The starting design is an antibody Fv modelled against a DNA-binding helix-turn-helix protein from Mitsuokella, where it sits across the end of a helix and the loop that follows.

Target sequence: MSVILEQLIQRRKELHISQKEVARRMKTGQTTIARIETGARSPKLETVERFAQALGCDIVLKRND

Starting Fv: VH: EVQLVESGGGLVQPGGSLRLSCAASGFSISSYGIHWVRQAPGKGLEWVAAIVISEDTTYYADSVKGRFTISADTSKNTAYLQMNSLRAEDTAVYYCSRADKSFILDVWGQGTLVTVSS VL: DIQMTQSPSSLSASVGDRVTITCRASQDIRKDVAWYQQKPGKAPKLLIYSASTLQSGVPSRFSGSRSGTDFTLTISSLQPEDFATYYCQQENDFPFTFGQGTKVEIK

A model of the two together, with the target as the first chain:
């Protein structure tokens, strides 16, 4: 549901990186990545940040206006 | 116009080798994923391999790992599939295809036939 | 690996018929399904992606839908040019996998 998670999924696909490779970079299991992507549970913010870093991205605040 | 053209197919004996080419025009292969998908006579589609040049990554189906190598030459805007240790079950039409900025294969070449027969 | 089970393997239909083809994914893959049309001797052509989004230039008689892990391609009124083989493909993760195909033949 999260916009950030949708962006991470789209970025992974753009880079042609498998869920297994993301999991390897995050030092976690492939099933963990699959569950995050399906929305089976809401991940902690730290996990979302590690997902982003595995894709070469940072999560930043953007001010409204 | 966006186009992919395969070449290099032919008849080869089991154990032999063949190199297929996938020449792109109308776009840069460095901006997309390039895929090979094959289709045995009378059968369905089977994904074979992919290369993402910007990430310097390659992927292979289990059925071809260790025997096939996908590569690209950006100066020629061309991807290649080196096929070694060919087997009868590798007989198929080989298509190259472009994945846009996702896993969707939106542009396909016409295919090139590879026949592996004694 | 994500398996895509496509049914039926073939069907016969008349011009004007409503045709439905189904793919089931072996796990939750979100809406990540594409559909392709292939005519004899030709490369596949993308029809639908993200389960229900029509590719540009595809006639509106083609539609796609999702219910859980079940995905459906529907042709609302079959035309002569629609006799072809149709494949689903999961667009969720590597390796890319396709359904076995459904051949739609003239009755």
């Amino acid at each position: 549901m999260s916009v950030i998670l949708e962006q991470l999924i789209q970025r992974r696909k753009e880079l042609h990186i498998s869920q297994k490779e993301v999991a390897r970079r995050m030092k976690t299991g492939q099933t963990t990545i699959a569950r995050i992507e399906t929305g089976a549970r809401s991940p902690k913010l730290e996990t979302v940040e590690r997902f982003a870093q595995a894709l070469g991205c940072d999560i930043v605040l953007k001010r409204n206006d | 116009e966006v186009q992919l053209v395969e070449s290099g197919g032919g008849l080869v004996q089991p154990g032999g080798s063949l190199r297929l080419s996938c020449a792109a025009s109308g776009f840069s292969i460095s901006s997309y994923g390039i895929h090979w998908v094959r289709q045995a006579p009378g059968k369905g589609l089977e994904w074979v391999a992919a290369i993402v040049i910007s990430e310097d990554t390659t992927y292979y189906a289990d059925s071809v790992k260790g025997r096939f190598t996908i590569s690209a030459d950006t100066s020629k805007n061309t991807a290649y599939l080196q096929m070694n240790s060919l087997r009868a079950e590798d007989t198929a039409v080989y298509y190259c295809s472009r994945a846009d900025k996702s896993f969707i294969l939106d542009v396909w070449g016409q295919g090139t036939l590879v026949t592996v027969s004694s | 690996d994500i398996q895509m089970t496509q049914s039926p393997s073939s069907l016969s239909a008349s011009v004007g018929d409503r045709v439905t083809i189904t793919c089931r994914a072996s796990q939750d893959i979100r809406k990540d399904v594409a559909w392709y049309q292939q005519k004899p001797g030709k490369a596949p052509k993308l029809l639908i992606y993200s389960a229900s989004t029509l590719q540009s230039g595809v006639p509106s008689r083609f539609s796609g839908s999702r219910s859980g892990t079940d995905f459906t391609l529907t042709i609302s009124s079959l035309q002569p040019e629609d006799f072809a083989t149709y494949y689903c493909q999961q667009e969720n993760d590597f390796p890319f996998t396709f359904g076995q195909g459904t051949k739609v033949e003239i009755k």

Numbering runs sequentially along each chain, without an antibody scheme. All structures and binding effects here are computed, and none is measured.

Target His16 lies among heavy-chain His35, Val52, Tyr59, Ala99 and Phe103 and light-chain Phe94. Beside it, light-chain Arg30, Asp32 and Asp93 form salt bridges with target Glu6, Lys13 and Arg12, respectively. Each round makes swaps in the best design so far, called the reference.

## Round 1

Together, heavy-chain p.Tyr59Phe and light-chain p.Arg30Lys and p.Asp32Phe are expected to hurt. Phe59 lacks the hydroxyl that bonds to the target His16 backbone, Phe32 cannot form a salt bridge with target Lys13, and Lys30 offers target Glu6 a shorter partner. The variant has no reliable pose, so these are only possible causes.

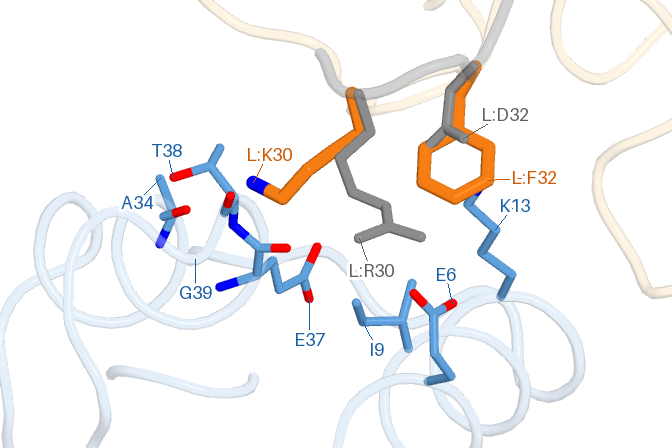
Light-chain p.Arg30Lys and p.Asp32Phe are overlaid on the earlier pose near target Glu6, Ile9 and Lys13, with old side chains gray, new ones orange and target residues blue. Here and below, any dashes link polar atoms that lie close in one sampled model; the description keeps to bonds found in a majority of the models.

## Round 2

With light-chain p.Asp28Tyr, the Fv is predicted to bind much more tightly and becomes the reference. Both residues rest against target Thr38 from CDR-L1, but the ring probably covers it better than a small carboxylate does. Elsewhere, some hydrogen bonds disappear, while heavy-chain Glu55, Thr57 and Tyr59 gain contact with target Ile17, Glu21 and Ser18, respectively.

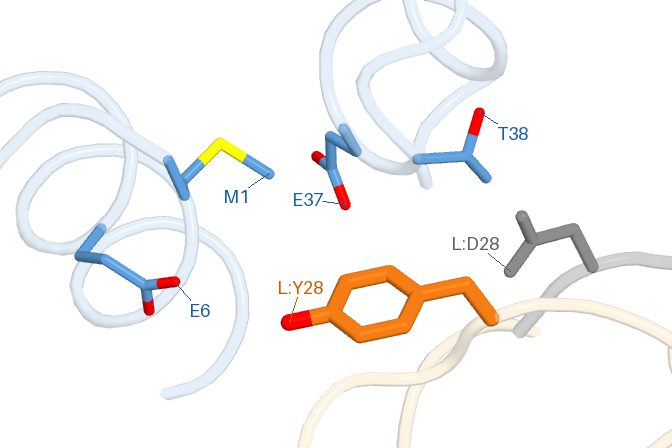
Light-chain p.Asp28Tyr is shown with target Glu6, Glu37 and Thr38.

## Round 3

Heavy-chain p.Glu55Ile underperforms in silico. In CDR-H2, the glutamate touches target Leu15 and Ile17 and pairs with target Arg25, whereas isoleucine keeps only Ile17. The missing salt bridge may be the cost, although contacts also shift around target His16, which loses heavy-chain His35 and Ala99 while gaining other hydrogen bonds.

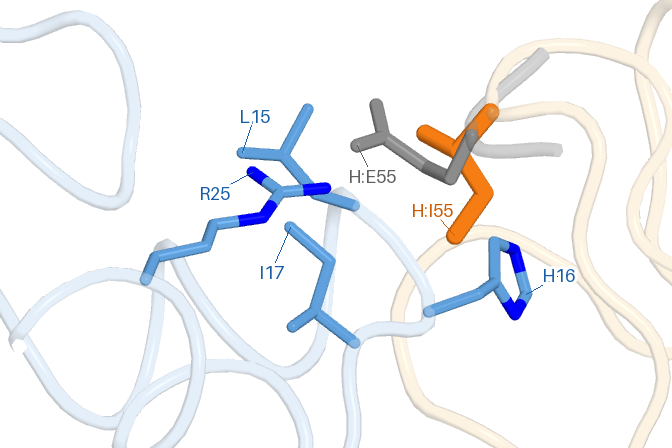
Heavy-chain p.Glu55Ile is shown with target Leu15, Ile17 and Arg25.

## Round 4

For heavy-chain p.Ser102Tyr with light-chain p.Arg30Ser and p.Phe94Tyr, the predicted effect is strongly negative. Ser30 gives up the charge that pairs with target Glu6, and both tyrosines add bulk at positions contacting target His16. With no trustworthy placement of the variant, crowding there remains a guess.

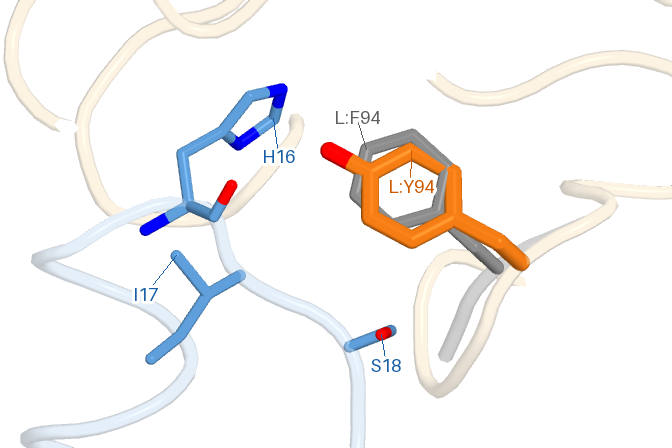
Light-chain p.Phe94Tyr is overlaid on the earlier pose beside target His16, Ile17 and Ser18.

## Round 5

Combining heavy-chain p.Gly33Tyr and p.Phe103Gly with light-chain p.Tyr28Lys is predicted to destabilize the complex severely. The set removes the Phe103 ring from target Lys13 and His16 and the Tyr28 ring from target Thr38. It also puts a large residue where glycine just grazes His16. Any of these could matter, and the new binding mode is uncertain.

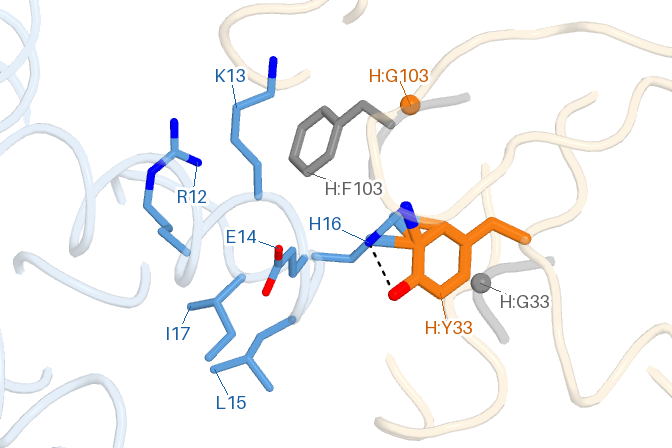
Heavy-chain p.Phe103Gly and p.Gly33Tyr appear with target Arg12 through Ile17.

## Round 6

Light-chain p.Asn92Glu is expected to hurt badly. This CDR-L3 asparagine bonds to target Arg12 through its backbone, which glutamate could also do, so that contact does not explain the loss. Repulsion from nearby target Glu37 is plausible, but there is no dependable pose to check.

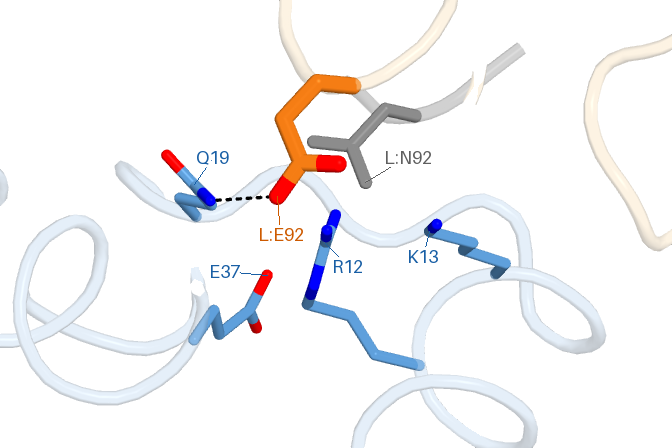
Light-chain p.Asn92Glu appears with target Arg12, Lys13, Gln19 and Glu37.

## Round 7

The light-chain p.Tyr28Gly variant is predicted to bind far more weakly. Glycine hardly reaches target Thr38, and light-chain Phe96 loses contact with target His16. Taken with round 2, this suggests that tyrosine contributes through its own packing surface, beyond simply removing a negative charge.

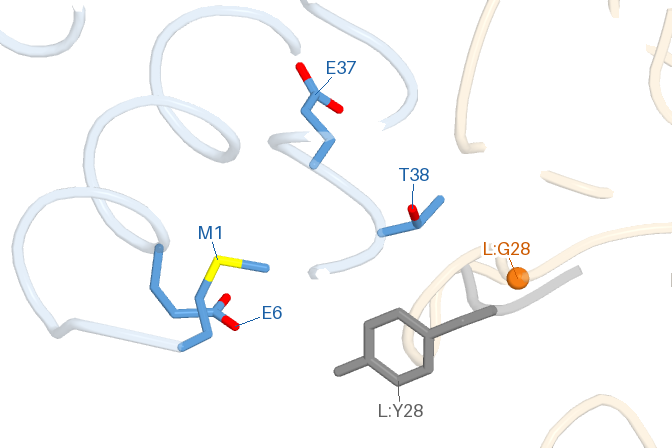
Light-chain p.Tyr28Gly is shown near target Glu6, Glu37 and Thr38.

## Round 8

Heavy-chain p.Val52His greatly underperforms in silico. Histidine still lies against target His16, and heavy-chain His35 gains packing there, but heavy-chain Ala99 loses it. Light-chain Asp32 also fits less closely against target Lys13. A larger, polar ring in CDR-H2 seems to disturb a pocket that compact valine suits.

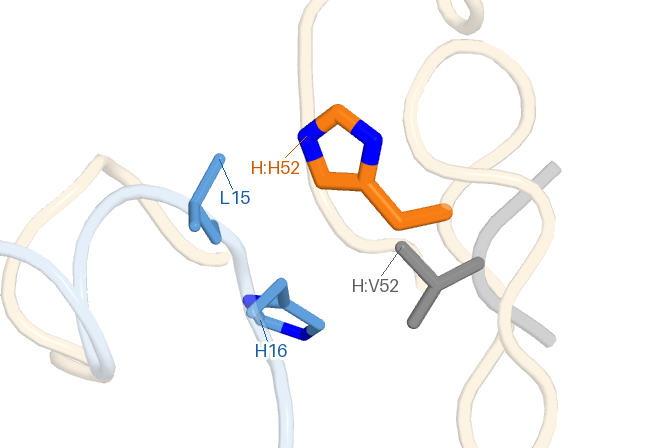
Heavy-chain p.Val52His is shown beside target Leu15 and His16.

## Round 9

Heavy-chain p.Ser102Phe plus light-chain p.Tyr28Met and p.Arg30Lys is predicted to destabilize the complex markedly. The Fv adopts a different pose, with Phe102 against target Ala34, Met28 without a steady partner and Lys30 near the like charge of target Arg41. Their former contacts with target His16, Thr38 and Glu6 are gone, though no single swap can be blamed.

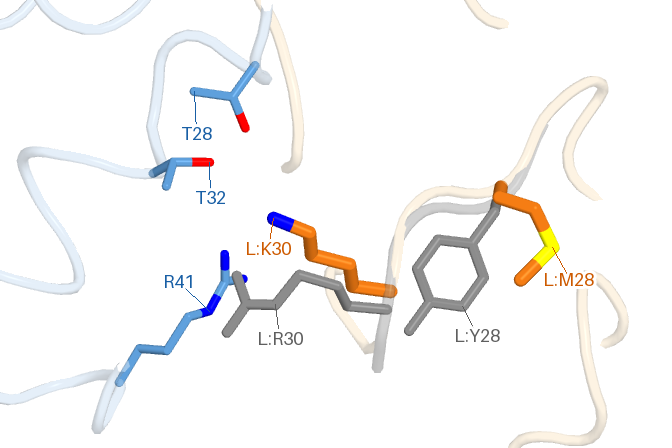
Light-chain p.Arg30Lys and p.Tyr28Met appear near target Thr28, Thr32 and Arg41, with the old binder overlaid on the new pose.

## Round 10

The predicted effect of heavy-chain p.Phe103Leu with light-chain p.Tyr28Arg and p.Asp32Glu is sharply negative. Two swaps look conservative, yet both reshape side chains that hold target Lys13, and the third takes the ring away from target Thr38. No convincing pose emerges to show which matters most.

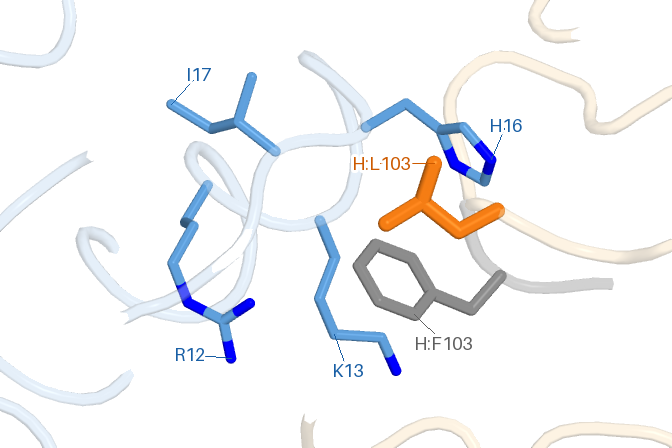
Heavy-chain p.Phe103Leu is overlaid on the earlier pose near target Lys13 and His16.

## Round 11

With heavy-chain p.Thr57Arg, the Fv is predicted to bind more weakly. The CDR-H2 arginine keeps threonine's contact with target Glu21 and adds a salt bridge to it, but also approaches target Arg24. That repulsion, or the cost of immobilizing a long side chain, may outweigh the new pairing.

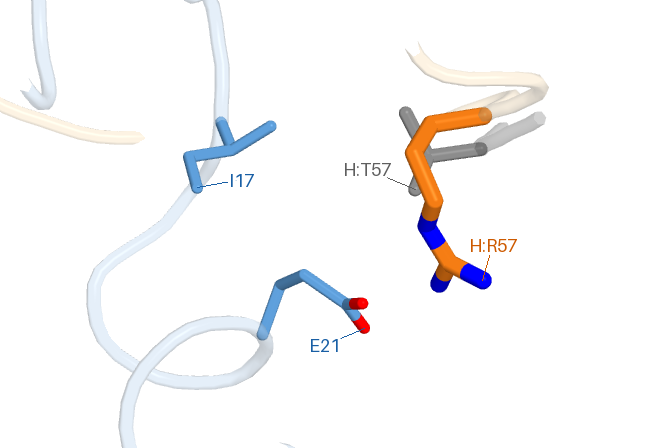
Heavy-chain p.Thr57Arg appears with target Ile17 and Glu21.

## Round 12

Heavy-chain p.Val52Ile and p.Ser102Gly, together with light-chain p.Tyr28Asp, are expected to hurt considerably. Restoring aspartate beside target Thr38 undoes round 2, making it a likely contributor. The heavy-chain swaps add bulk and flexibility around target His16, but their share is unknown and the variant cannot be placed reliably.

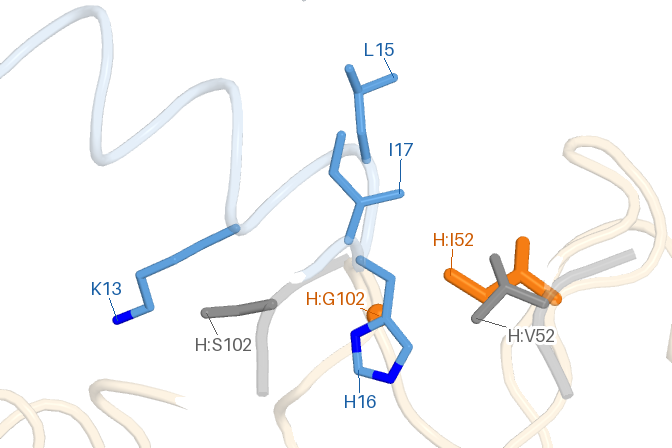
Heavy-chain p.Val52Ile and p.Ser102Gly are overlaid on the earlier pose near target Lys13, Leu15 and His16.

## Round 13

The combination of heavy-chain p.Glu55Ile, p.Ala99Ser and p.Ser102Lys outperforms the reference in silico, and all three swaps carry forward. In CDR-H3, Ser99 keeps alanine's packing against target His16 and adds a hydrogen bond, while heavy-chain His35 loses its own. Lys102 gives up a backbone bond to His16 and only brushes target Lys13. Ile55 again touches just target Ile17, and heavy-chain Tyr59 regains the His16 backbone.

Since p.Glu55Ile alone underperforms, the gain presumably depends on one or both CDR-H3 swaps. The Ser99 hydroxyl is an appealing explanation, but it is not tested separately.

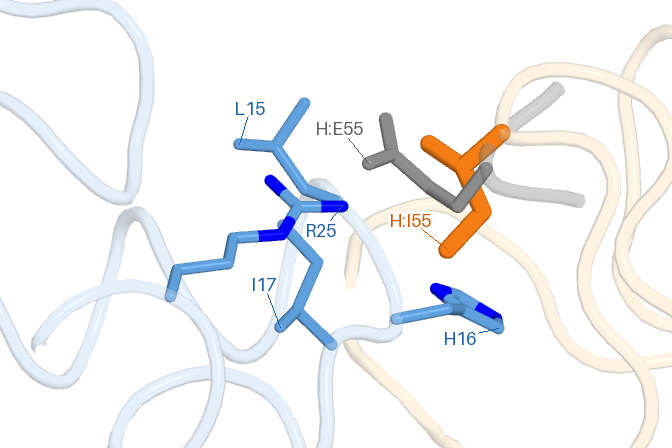
Heavy-chain p.Glu55Ile appears with target Leu15, His16, Ile17 and Arg25.

## Round 14

Heavy-chain p.Asp100Lys is predicted to destabilize the complex substantially. Aspartate only skims target His16, whereas lysine makes a backbone hydrogen bond to it, so the local contacts do not explain the result. Reversing a charge just before heavy-chain Lys101 and Lys102 might strain CDR-H3.

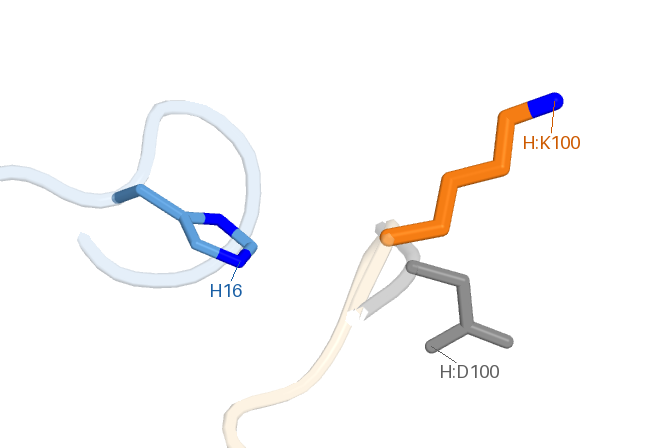
Heavy-chain p.Asp100Lys is shown with target His16.

## Round 15

After heavy-chain p.Ser99Lys, the Fv is predicted to bind much more weakly. Lysine still touches target His16 but loses serine's hydrogen bond, and heavy-chain Ile55 comes away from target Ile17. A site that accommodates alanine and serine probably has little room for a long, charged side chain.

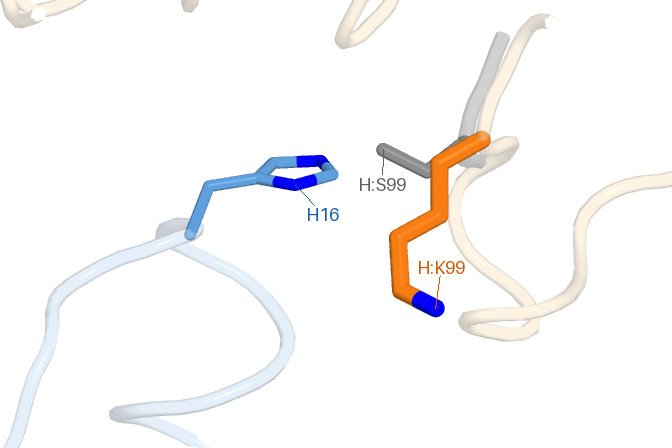
Heavy-chain p.Ser99Lys is shown with target His16.

## Round 16

Light-chain p.Arg30Ser, now on its own, underperforms by a wide margin in silico. Arginine pairs with target Glu6 and lies against target Ile9, while serine makes no lasting contact. Those interactions appear to be worth more than relief from the nearby positive charge of target Lys13.

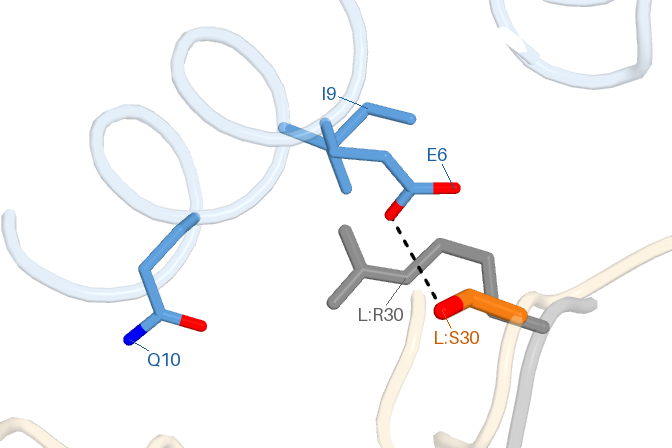
Light-chain p.Arg30Ser appears with target Glu6, Ile9 and Gln10.

## Round 17

For light-chain p.Asn92Arg, the predicted effect is roughly neutral, and the reference stays. Arginine keeps the backbone bond to target Arg12, touches target Ile9 and forms a salt bridge with target Glu37. However, it brings positive charge close to Arg12, and light-chain Arg30 loses Ile9, so gains and costs may cancel.

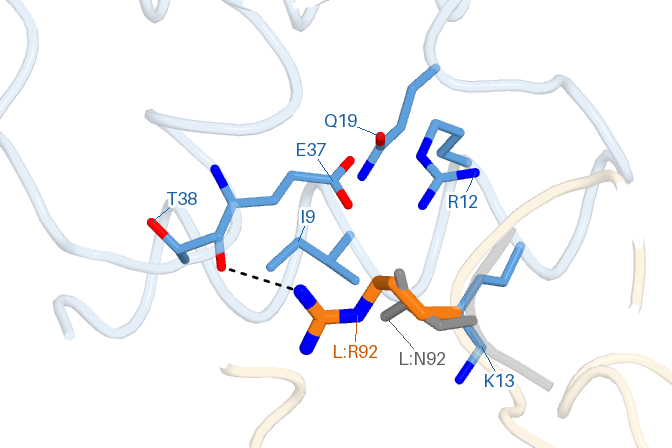
Light-chain p.Asn92Arg is shown with target Ile9, Arg12 and Glu37.

## Round 18

Light-chain p.Asp93Asn is expected to make little difference and is not kept. The amide loses the salt bridge to target Arg12 and the contact with target Ser18. It holds on to the target Gln19 backbone and adds a hydrogen bond to that side chain, which may compensate.

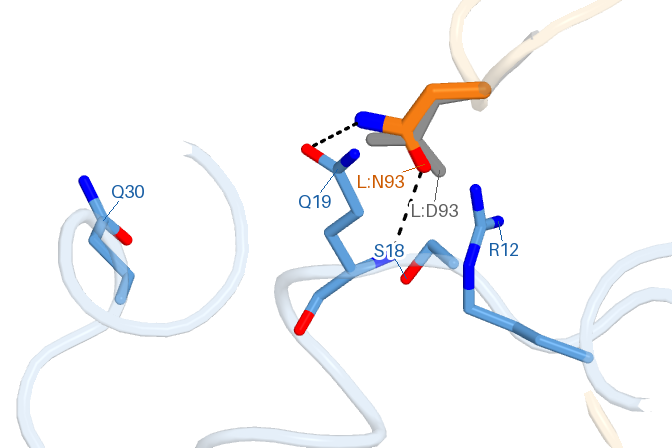
Light-chain p.Asp93Asn appears with target Arg12, Ser18 and Gln19.

## The resulting design

The best design is the one from round 13, carrying light-chain p.Asp28Tyr and heavy-chain p.Glu55Ile, p.Ala99Ser and p.Ser102Lys. It is predicted to bind much more tightly than the start, with a confidently modelled interface.

Final Fv: VH: EVQLVESGGGLVQPGGSLRLSCAASGFSISSYGIHWVRQAPGKGLEWVAAIVISIDTTYYADSVKGRFTISADTSKNTAYLQMNSLRAEDTAVYYCSRSDKKFILDVWGQGTLVTVSS VL: DIQMTQSPSSLSASVGDRVTITCRASQYIRKDVAWYQQKPGKAPKLLIYSASTLQSGVPSRFSGSRSGTDFTLTISSLQPEDFATYYCQQENDFPFTFGQGTKVEIK

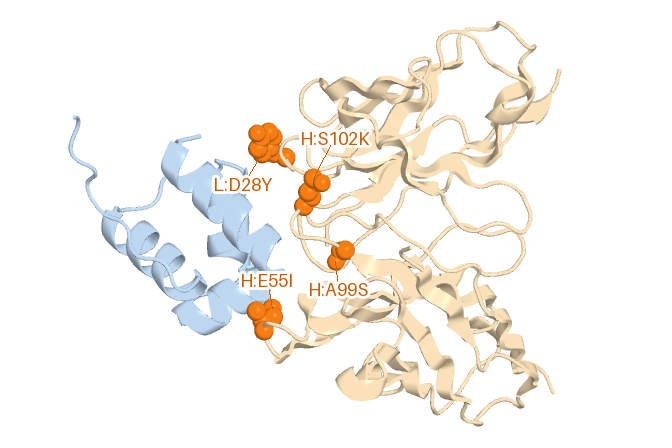
The whole final complex shows the target in pale blue, the binder in pale orange and side chains that differ from the start as orange spheres.

The predictions favor a close fit around target His16, with compact heavy-chain Val52 and a small residue such as serine at heavy-chain 99. Heavy-chain Tyr59 and Phe103 and light-chain Phe94 supply the aromatic surround, although they are only varied in combinations. Heavy-chain 100 does better as aspartate than as lysine, and heavy-chain Ile55 is favored only alongside the CDR-H3 swaps.

On the light chain, the clearest predicted preferences are tyrosine at 28 against target Thr38 and arginine at 30 reaching target Glu6 and Ile9. Light-chain Asp32 supplies the partner for target Lys13, while light-chain 92 accepts asparagine or arginine and 93 accepts aspartate or asparagine.

The predictions argue against trimming light-chain 28 or 30, placing glutamate at light-chain 92, or putting larger polar or charged residues into the pocket for target His16. They also give no reward for a new salt bridge that brings a like charge with it, as arginine does at heavy-chain 57 and light-chain 92.